Biochemist: How does a binder cover greasy side chains when they sit among acids that would rather stay in water? That is the problem posed by this mostly helical site on the Act minimal PKS acyl carrier protein from Amycolatopsis cihanbeyliensis.

The target sequence is MRTFTFADLQDALDASLGAGNAIPLYEHNLDTTYDELGVDSLTLYELVTRIQDNFAVAVTDDQVDQMTTPRRTLDTVNARLADGAETTA

The starting minibinder, 89 residues long, is SEAELEARLRRELGPEFAALFERVRERIEEAGRRGLTAEARAFFLRLAAFVARHLIRKHREFFEANPELAEELIRIFRRRVAELIRRYQ

The two are predicted to dock like this:
């Protein structure tokens, strides 16, 4: 199955924040911006880089600029995975 | 020279360039306490390019007027990260 799930996003975020740090994701904060959640730009870039490596997916720089919230991250990554499956298949 | 070009980029981009490089350096040092795997080294080089492209997009007007400096920023940032990575092999 090639779906990027809520749990996958939490795992990638945990890895990007490092040991002893946590920003839990909930349904109620999926539309909160990363700035408001306390995820700085470097952490976001680590998050995206980790997602691209782990799921073999590429997102554009414009798409990363649009990833201001966890929900937008989920939507963008799943759209890219769907595109890759269509092209590869 | 590359040193003069880097000094110019640090002046034009302000403290953000130094701050982002310092954040990446800290992550590499933390990850490298037990040695960096080949996967971790590749990860940090991808991250370096990503951060450099972020700086280019954040300073769009400057880099539109100086497009060759955008290419140089990516090269300089990646090379500085590569130098750090070599210290933790």

Structural biologist: All the structures and outcomes here come from prediction, and real binding may differ.

Biochemist: Would F43V/L47R, in the binder's third helix, make a stronger or a weaker candidate?

Structural biologist: Much weaker, the prediction suggests. Binder Phe43 rests against target Glu46, Thr49 and Arg50, and Leu47 against target Leu42, Tyr45 and Glu46. The variant cannot be placed reliably. Shrinking one hydrophobic side chain and charging another could each be responsible.

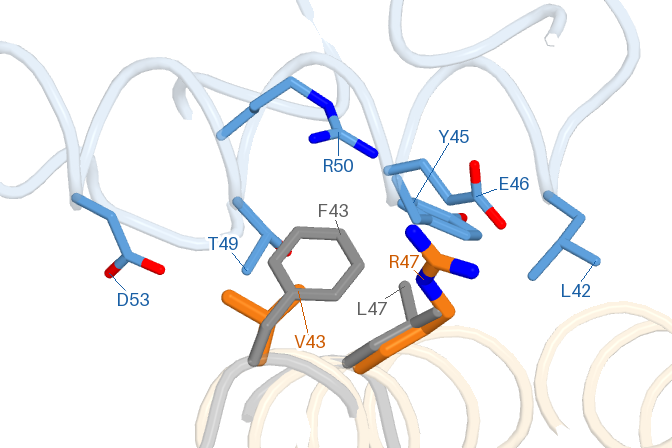
F43V/L47R overlaid on the earlier pose near Leu42, Tyr45, Glu46 and Thr49, with old side chains gray, new ones orange and target residues blue. Here and below, any dashes link polar atoms that lie close in one sampled model; some don't hold up in repeat predictions, and the text doesn't count them.

Biochemist: Would R57N leave it binding any differently from the starting design?

Structural biologist: Yes, more weakly, as modelled. Binder Arg57 forms salt bridges with target Asp62 and Asp65, which short, neutral asparagine cannot do. That may be why the pose becomes uncertain.

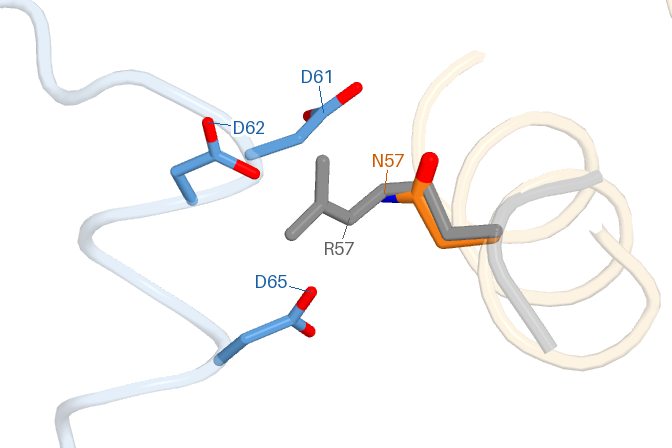
R57N beside target Asp61, Asp62 and Asp65.

Biochemist: Does it bind better with R27Y/L47E?

Structural biologist: No, it is predicted to be far worse, with no dependable pose. From the second helix, binder Arg27 pairs with target Glu46 and hydrogen-bonds to Thr43 and the Ser16 backbone. Tyrosine removes that positive charge, while glutamate puts an acid where Leu47 meets Glu46. Either could hurt.

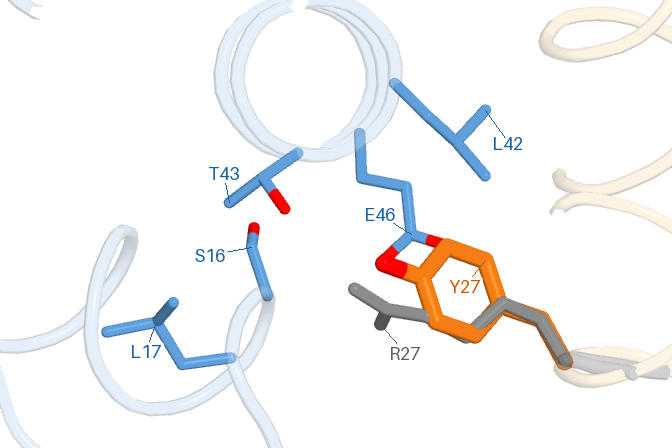
R27Y overlaid on the earlier pose near target Ser16, Thr43 and Glu46.

Biochemist: Is V24E, in the second helix, a stronger or a weaker candidate?

Structural biologist: Neither; it looks equivalent in the model. Binder Val24 touches target Leu42, whereas glutamate finds no lasting partner, so that contact seems dispensable. Binder Arg57 also trades its salt bridge with target Asp62 for one with Asp61. The starting design remains the current lead.

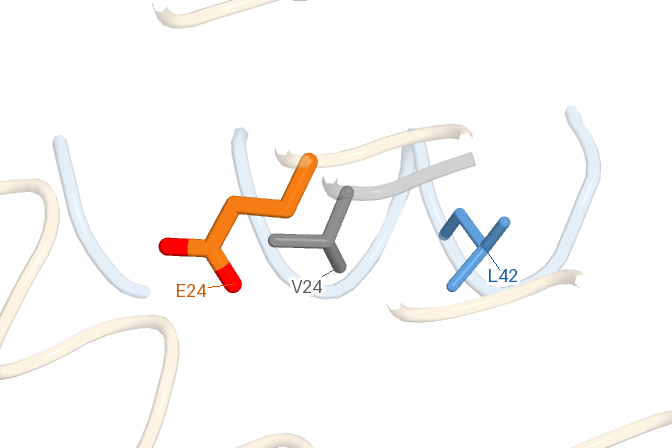
V24E beside target Leu42.

Biochemist: Would V24H/R46P/F50T alter binding?

Structural biologist: Yes, it is expected to weaken, and the placement becomes unreliable. Besides replacing Val24, this removes binder Arg46, which pairs with target Asp53, and Phe50, which lies against target Tyr45, Val48 and Val64. Proline could also disturb the third helix, but the effects cannot be separated.

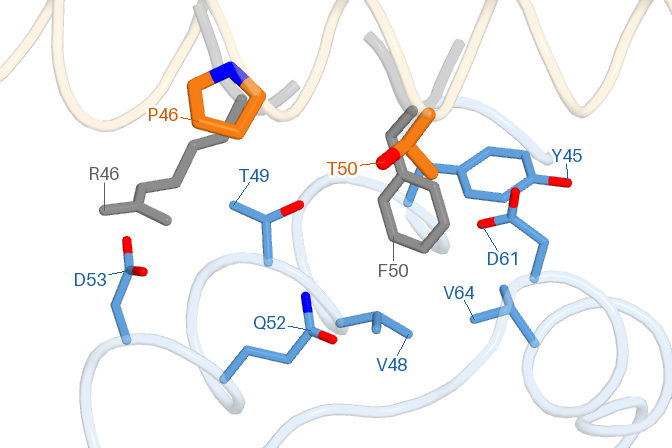
F50T and R46P near target Tyr45, Val48, Asp53 and Val64.

Biochemist: Does it bind better with H54Q/L84Y?

Structural biologist: Yes, better by prediction, and this becomes the current lead. Binder His54 packs against and hydrogen-bonds to target Tyr45; glutamine instead touches Ser41 and hydrogen-bonds to Asp65. The binder shifts, bringing its Phe43 and Arg46 onto Tyr45 and its Phe50 onto Ser41, while its Arg23 and Arg27 give up some contacts. Position 84, in the fifth helix, has no regular target contact before or after. Glutamine is the easier explanation, but neither change is tested alone.

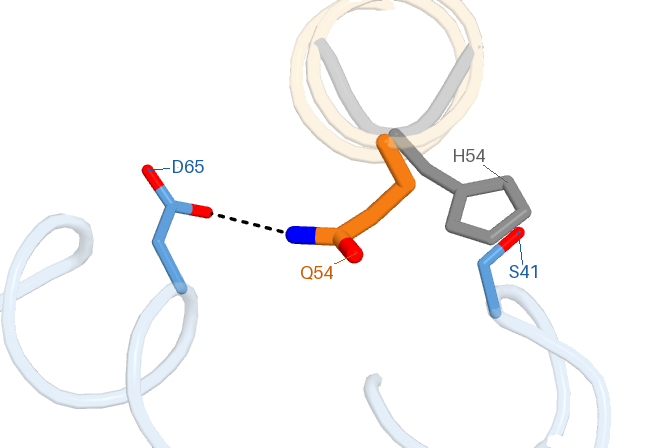
H54Q near target Ser41 and Asp65, with the old binder overlaid on the new pose.

Biochemist: Would L20K/R53M be stronger or weaker than that?

Structural biologist: Far weaker, it seems from the model, which finds no convincing arrangement. Binder Leu20, in the second helix, only grazes target Ser41, but Arg53, in the third, forms salt bridges with target Asp61 and Asp65. Methionine cannot keep those, though the new lysine may share the blame.

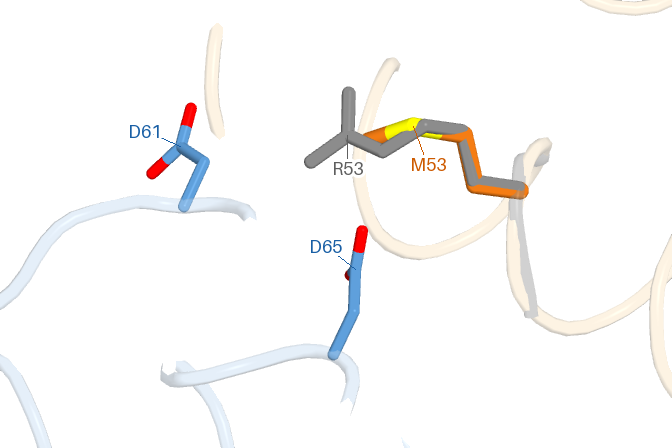
R53M overlaid on the earlier pose near target Asp61 and Asp65.

Biochemist: Would F43L bind any differently from the current lead?

Structural biologist: Yes, much more weakly, according to the prediction. Binder Phe43 spans target Tyr45, Glu46 and Thr49, and with leucine the pose is in doubt. Being hydrophobic is apparently insufficient here; a broad, flat ring seems to matter.

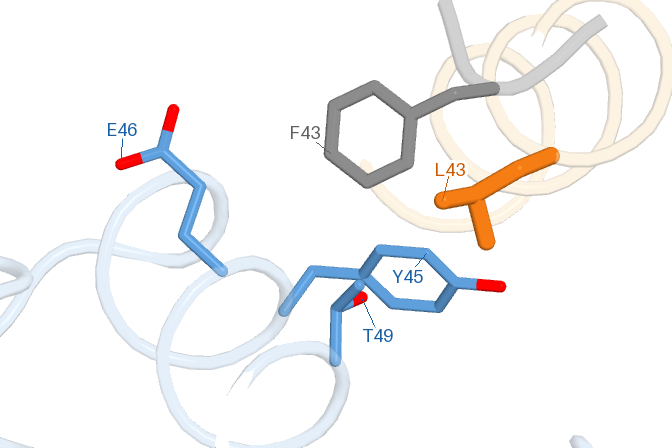
F43L beside target Tyr45, Glu46 and Thr49.

Biochemist: Is binding better with R23K/R46Y/L47E?

Structural biologist: No, the computed result is far worse, without a trustworthy pose. Binder Arg23 pairs with target Asp40, Arg46 leans on target Tyr45, and Leu47 covers target Leu42 and Tyr45. Lysine keeps the charge, so I suspect glutamate on that greasy patch more, though nothing isolates it.

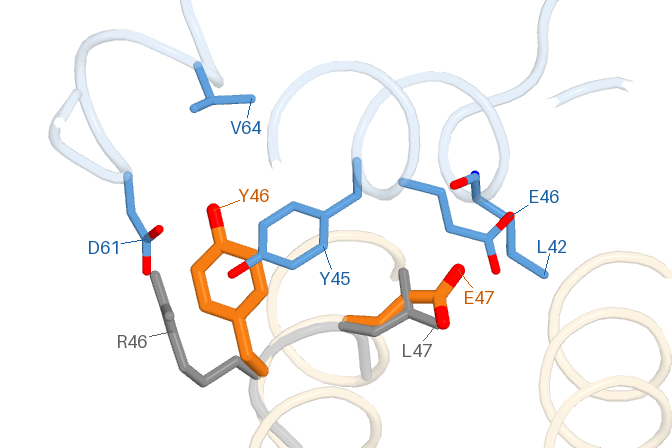
R46Y and L47E overlaid on the earlier pose near target Leu42, Tyr45 and Glu46.

Biochemist: Would F43W make a stronger or a weaker candidate?

Structural biologist: Much stronger in the prediction, and it takes over as the current lead. Tryptophan keeps the packing against target Tyr45, Glu46 and Thr49 and adds a hydrogen bond to Thr49. Its larger ring and NH donor plausibly suit this partly polar surface. Target Leu42 now meets binder Arg23 instead of Val24. The gain comes despite binder Arg53 losing its salt bridge to Asp61, and Gln54 its hydrogen bond to Asp65.

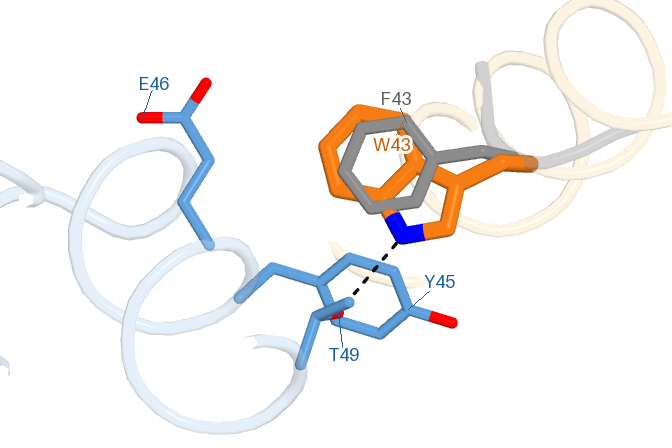
F43W beside target Tyr45, Glu46 and Thr49.

Biochemist: Would L47Q make any difference?

Structural biologist: Yes, predicted binding is far weaker, and the binder has no clear placement. Glutamine is uncharged, so polarity alone appears costly where binder Leu47 covers target Leu42 and Tyr45. That fits the earlier variants carrying arginine or glutamate there.

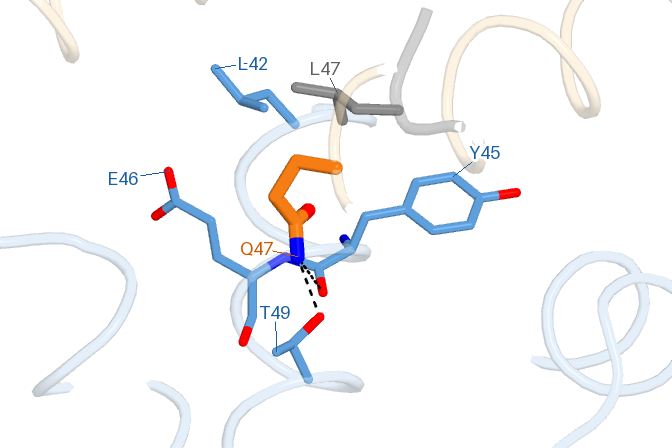
L47Q near target Leu42, Tyr45, Glu46 and Thr49.

Biochemist: Does the current lead bind better with R57N?

Structural biologist: No, about the same, as modelled. Binder Arg57 now only brushes target Asp65 and Gln66, and asparagine makes no persistent contact. The same change probably hurts the starting design because there it removes salt bridges.

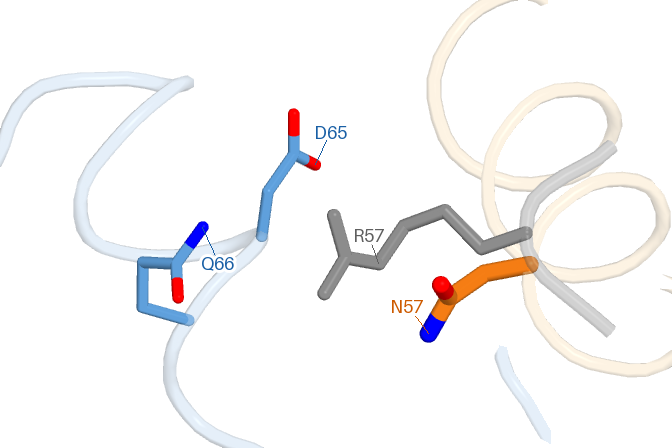
R57N near target Asp65 and Gln66.

Biochemist: Is R23E stronger or weaker as a candidate?

Structural biologist: Weaker, the model suggests. Binder Arg23 forms a salt bridge with target Asp40 and lies against Leu42. Glutamate loses both and sets a negative charge close to Asp40, presumably turning attraction into repulsion.

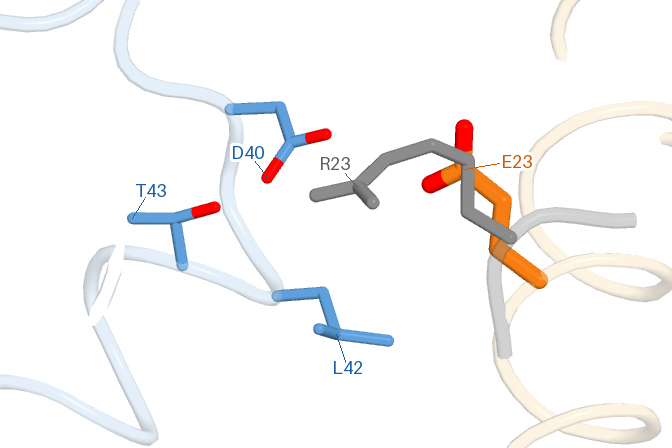
R23E near target Asp40, Leu42 and Thr43.

Biochemist: Would R53N leave binding any different?

Structural biologist: Yes, it is predicted to be much weaker. Binder Arg53 both packs against and pairs with target Asp65, while asparagine holds on to nothing. Binder Arg57 takes up those contacts without rescuing the design. As the methionine variant also suggests, position 53 itself seems to need a long, positive side chain.

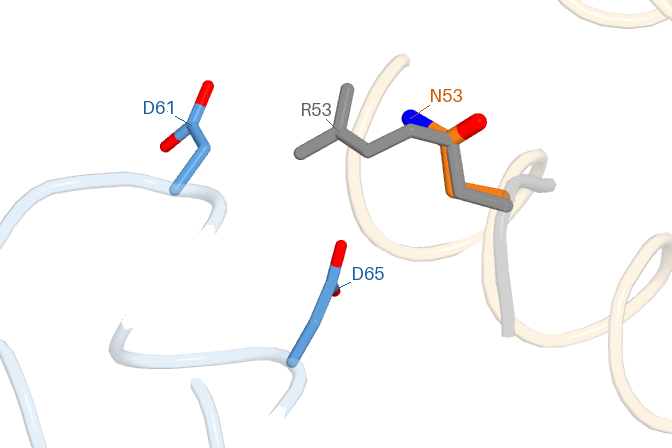
R53N near target Asp61 and Asp65.

Biochemist: Does it bind better with R46F/F50M/V51Q?

Structural biologist: No, far worse by prediction, with no settled pose. In the third helix, binder Arg46 hardly reaches target Tyr45, Val51 touches target Ser41, and Phe50 nestles among target Ser41, Leu44, Tyr45, Val64 and Asp65. Flexible methionine may fill that space poorly, but the other changes could contribute.

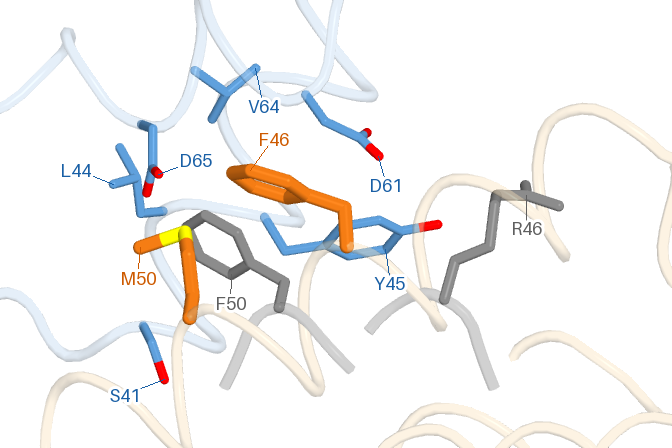
F50M and R46F near target Ser41, Leu44, Tyr45, Val64 and Asp65.

Biochemist: Would F50V be a stronger or a weaker candidate?

Structural biologist: Far weaker, the prediction says, and its position on the target is uncertain. Valine is probably too short to reach across target Leu44, Tyr45 and Val64 as binder Phe50 does, and it favors helices less. This isolates the position and agrees with the threonine and methionine variants.

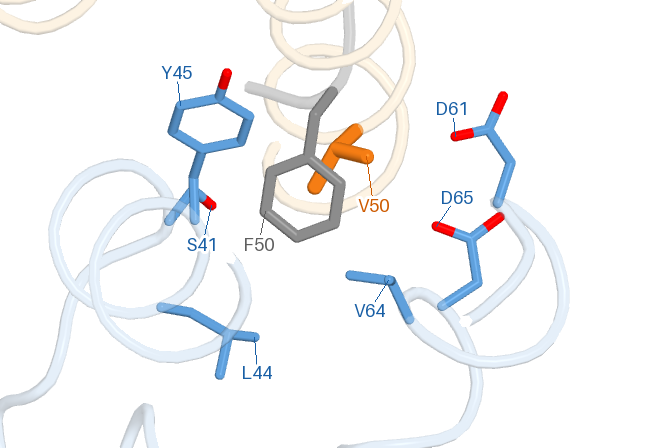
F50V near target Ser41, Leu44, Tyr45, Val64 and Asp65.

Biochemist: Would A3S/L5A/A38P bind any differently from the current lead?

Structural biologist: Yes, more strongly in the model, so it becomes the current lead. Binder position 3 is in a loop, 5 in the first helix and 38 in the third. None has a sustained target contact before or after, so the contacts do not explain the gain.

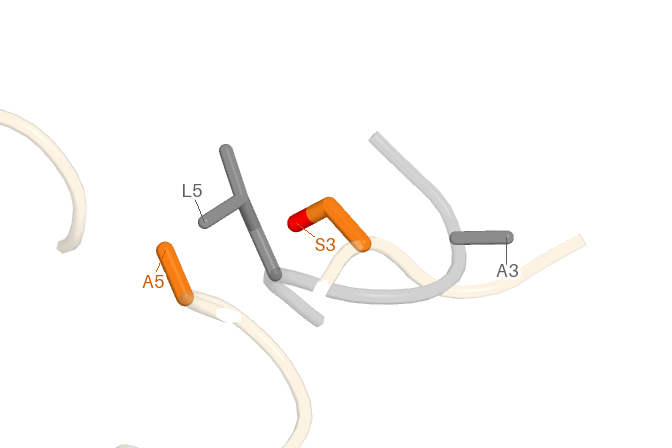
A3S and L5A, with no target residue close enough to draw.

Biochemist: Which design is best overall?

Structural biologist: That one, which carries H54Q/L84Y, F43W and A3S/L5A/A38P. It is predicted to bind far better than the starting design, with a confidently modelled interface.

Its sequence is SESEAEARLRRELGPEFAALFERVRERIEEAGRRGLTPEARAWFLRLAAFVARQLIRKHREFFEANPELAEELIRIFRRRVAEYIRRYQ

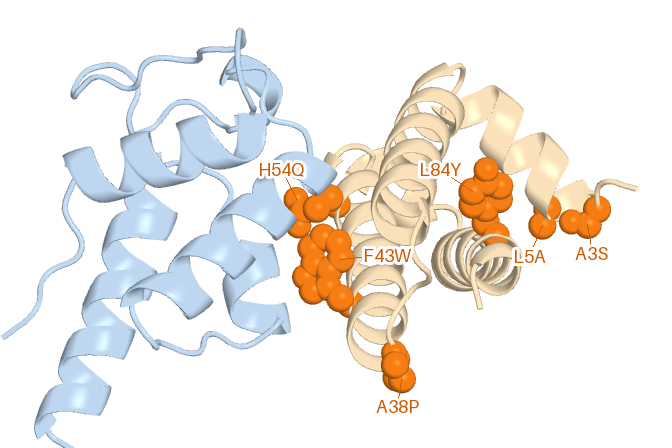
The final complex, with the target pale blue, the binder pale orange and side chains that differ from the start as orange spheres.

Biochemist: So what does this target want from a binder?

Structural biologist: The predictions favor a hydrophobic center on the binder's third helix. That means tryptophan at 43, lying on target Tyr45 and Glu46 and hydrogen-bonding to Thr49; leucine at 47, covering target Leu42 and Tyr45; and phenylalanine at 50, reaching target Leu44, Tyr45 and Val64. Binder Val51 and Gln54 sit alongside on target Ser41.

Around that center, they favor positive charges facing the target's acids, especially binder Arg23 at Asp40 and Arg53 at Asp65. Binder Arg27 also pairs with Glu46, and Lys58 with Asp35, though neither is tested alone. Position 24 tolerates glutamate in the starting design, and Arg57 seems to matter only where it forms salt bridges. The predictions argue against smaller, nonaromatic side chains at 43 or 50, polar or charged ones at 47, an acid at 23, and a neutral residue at 53.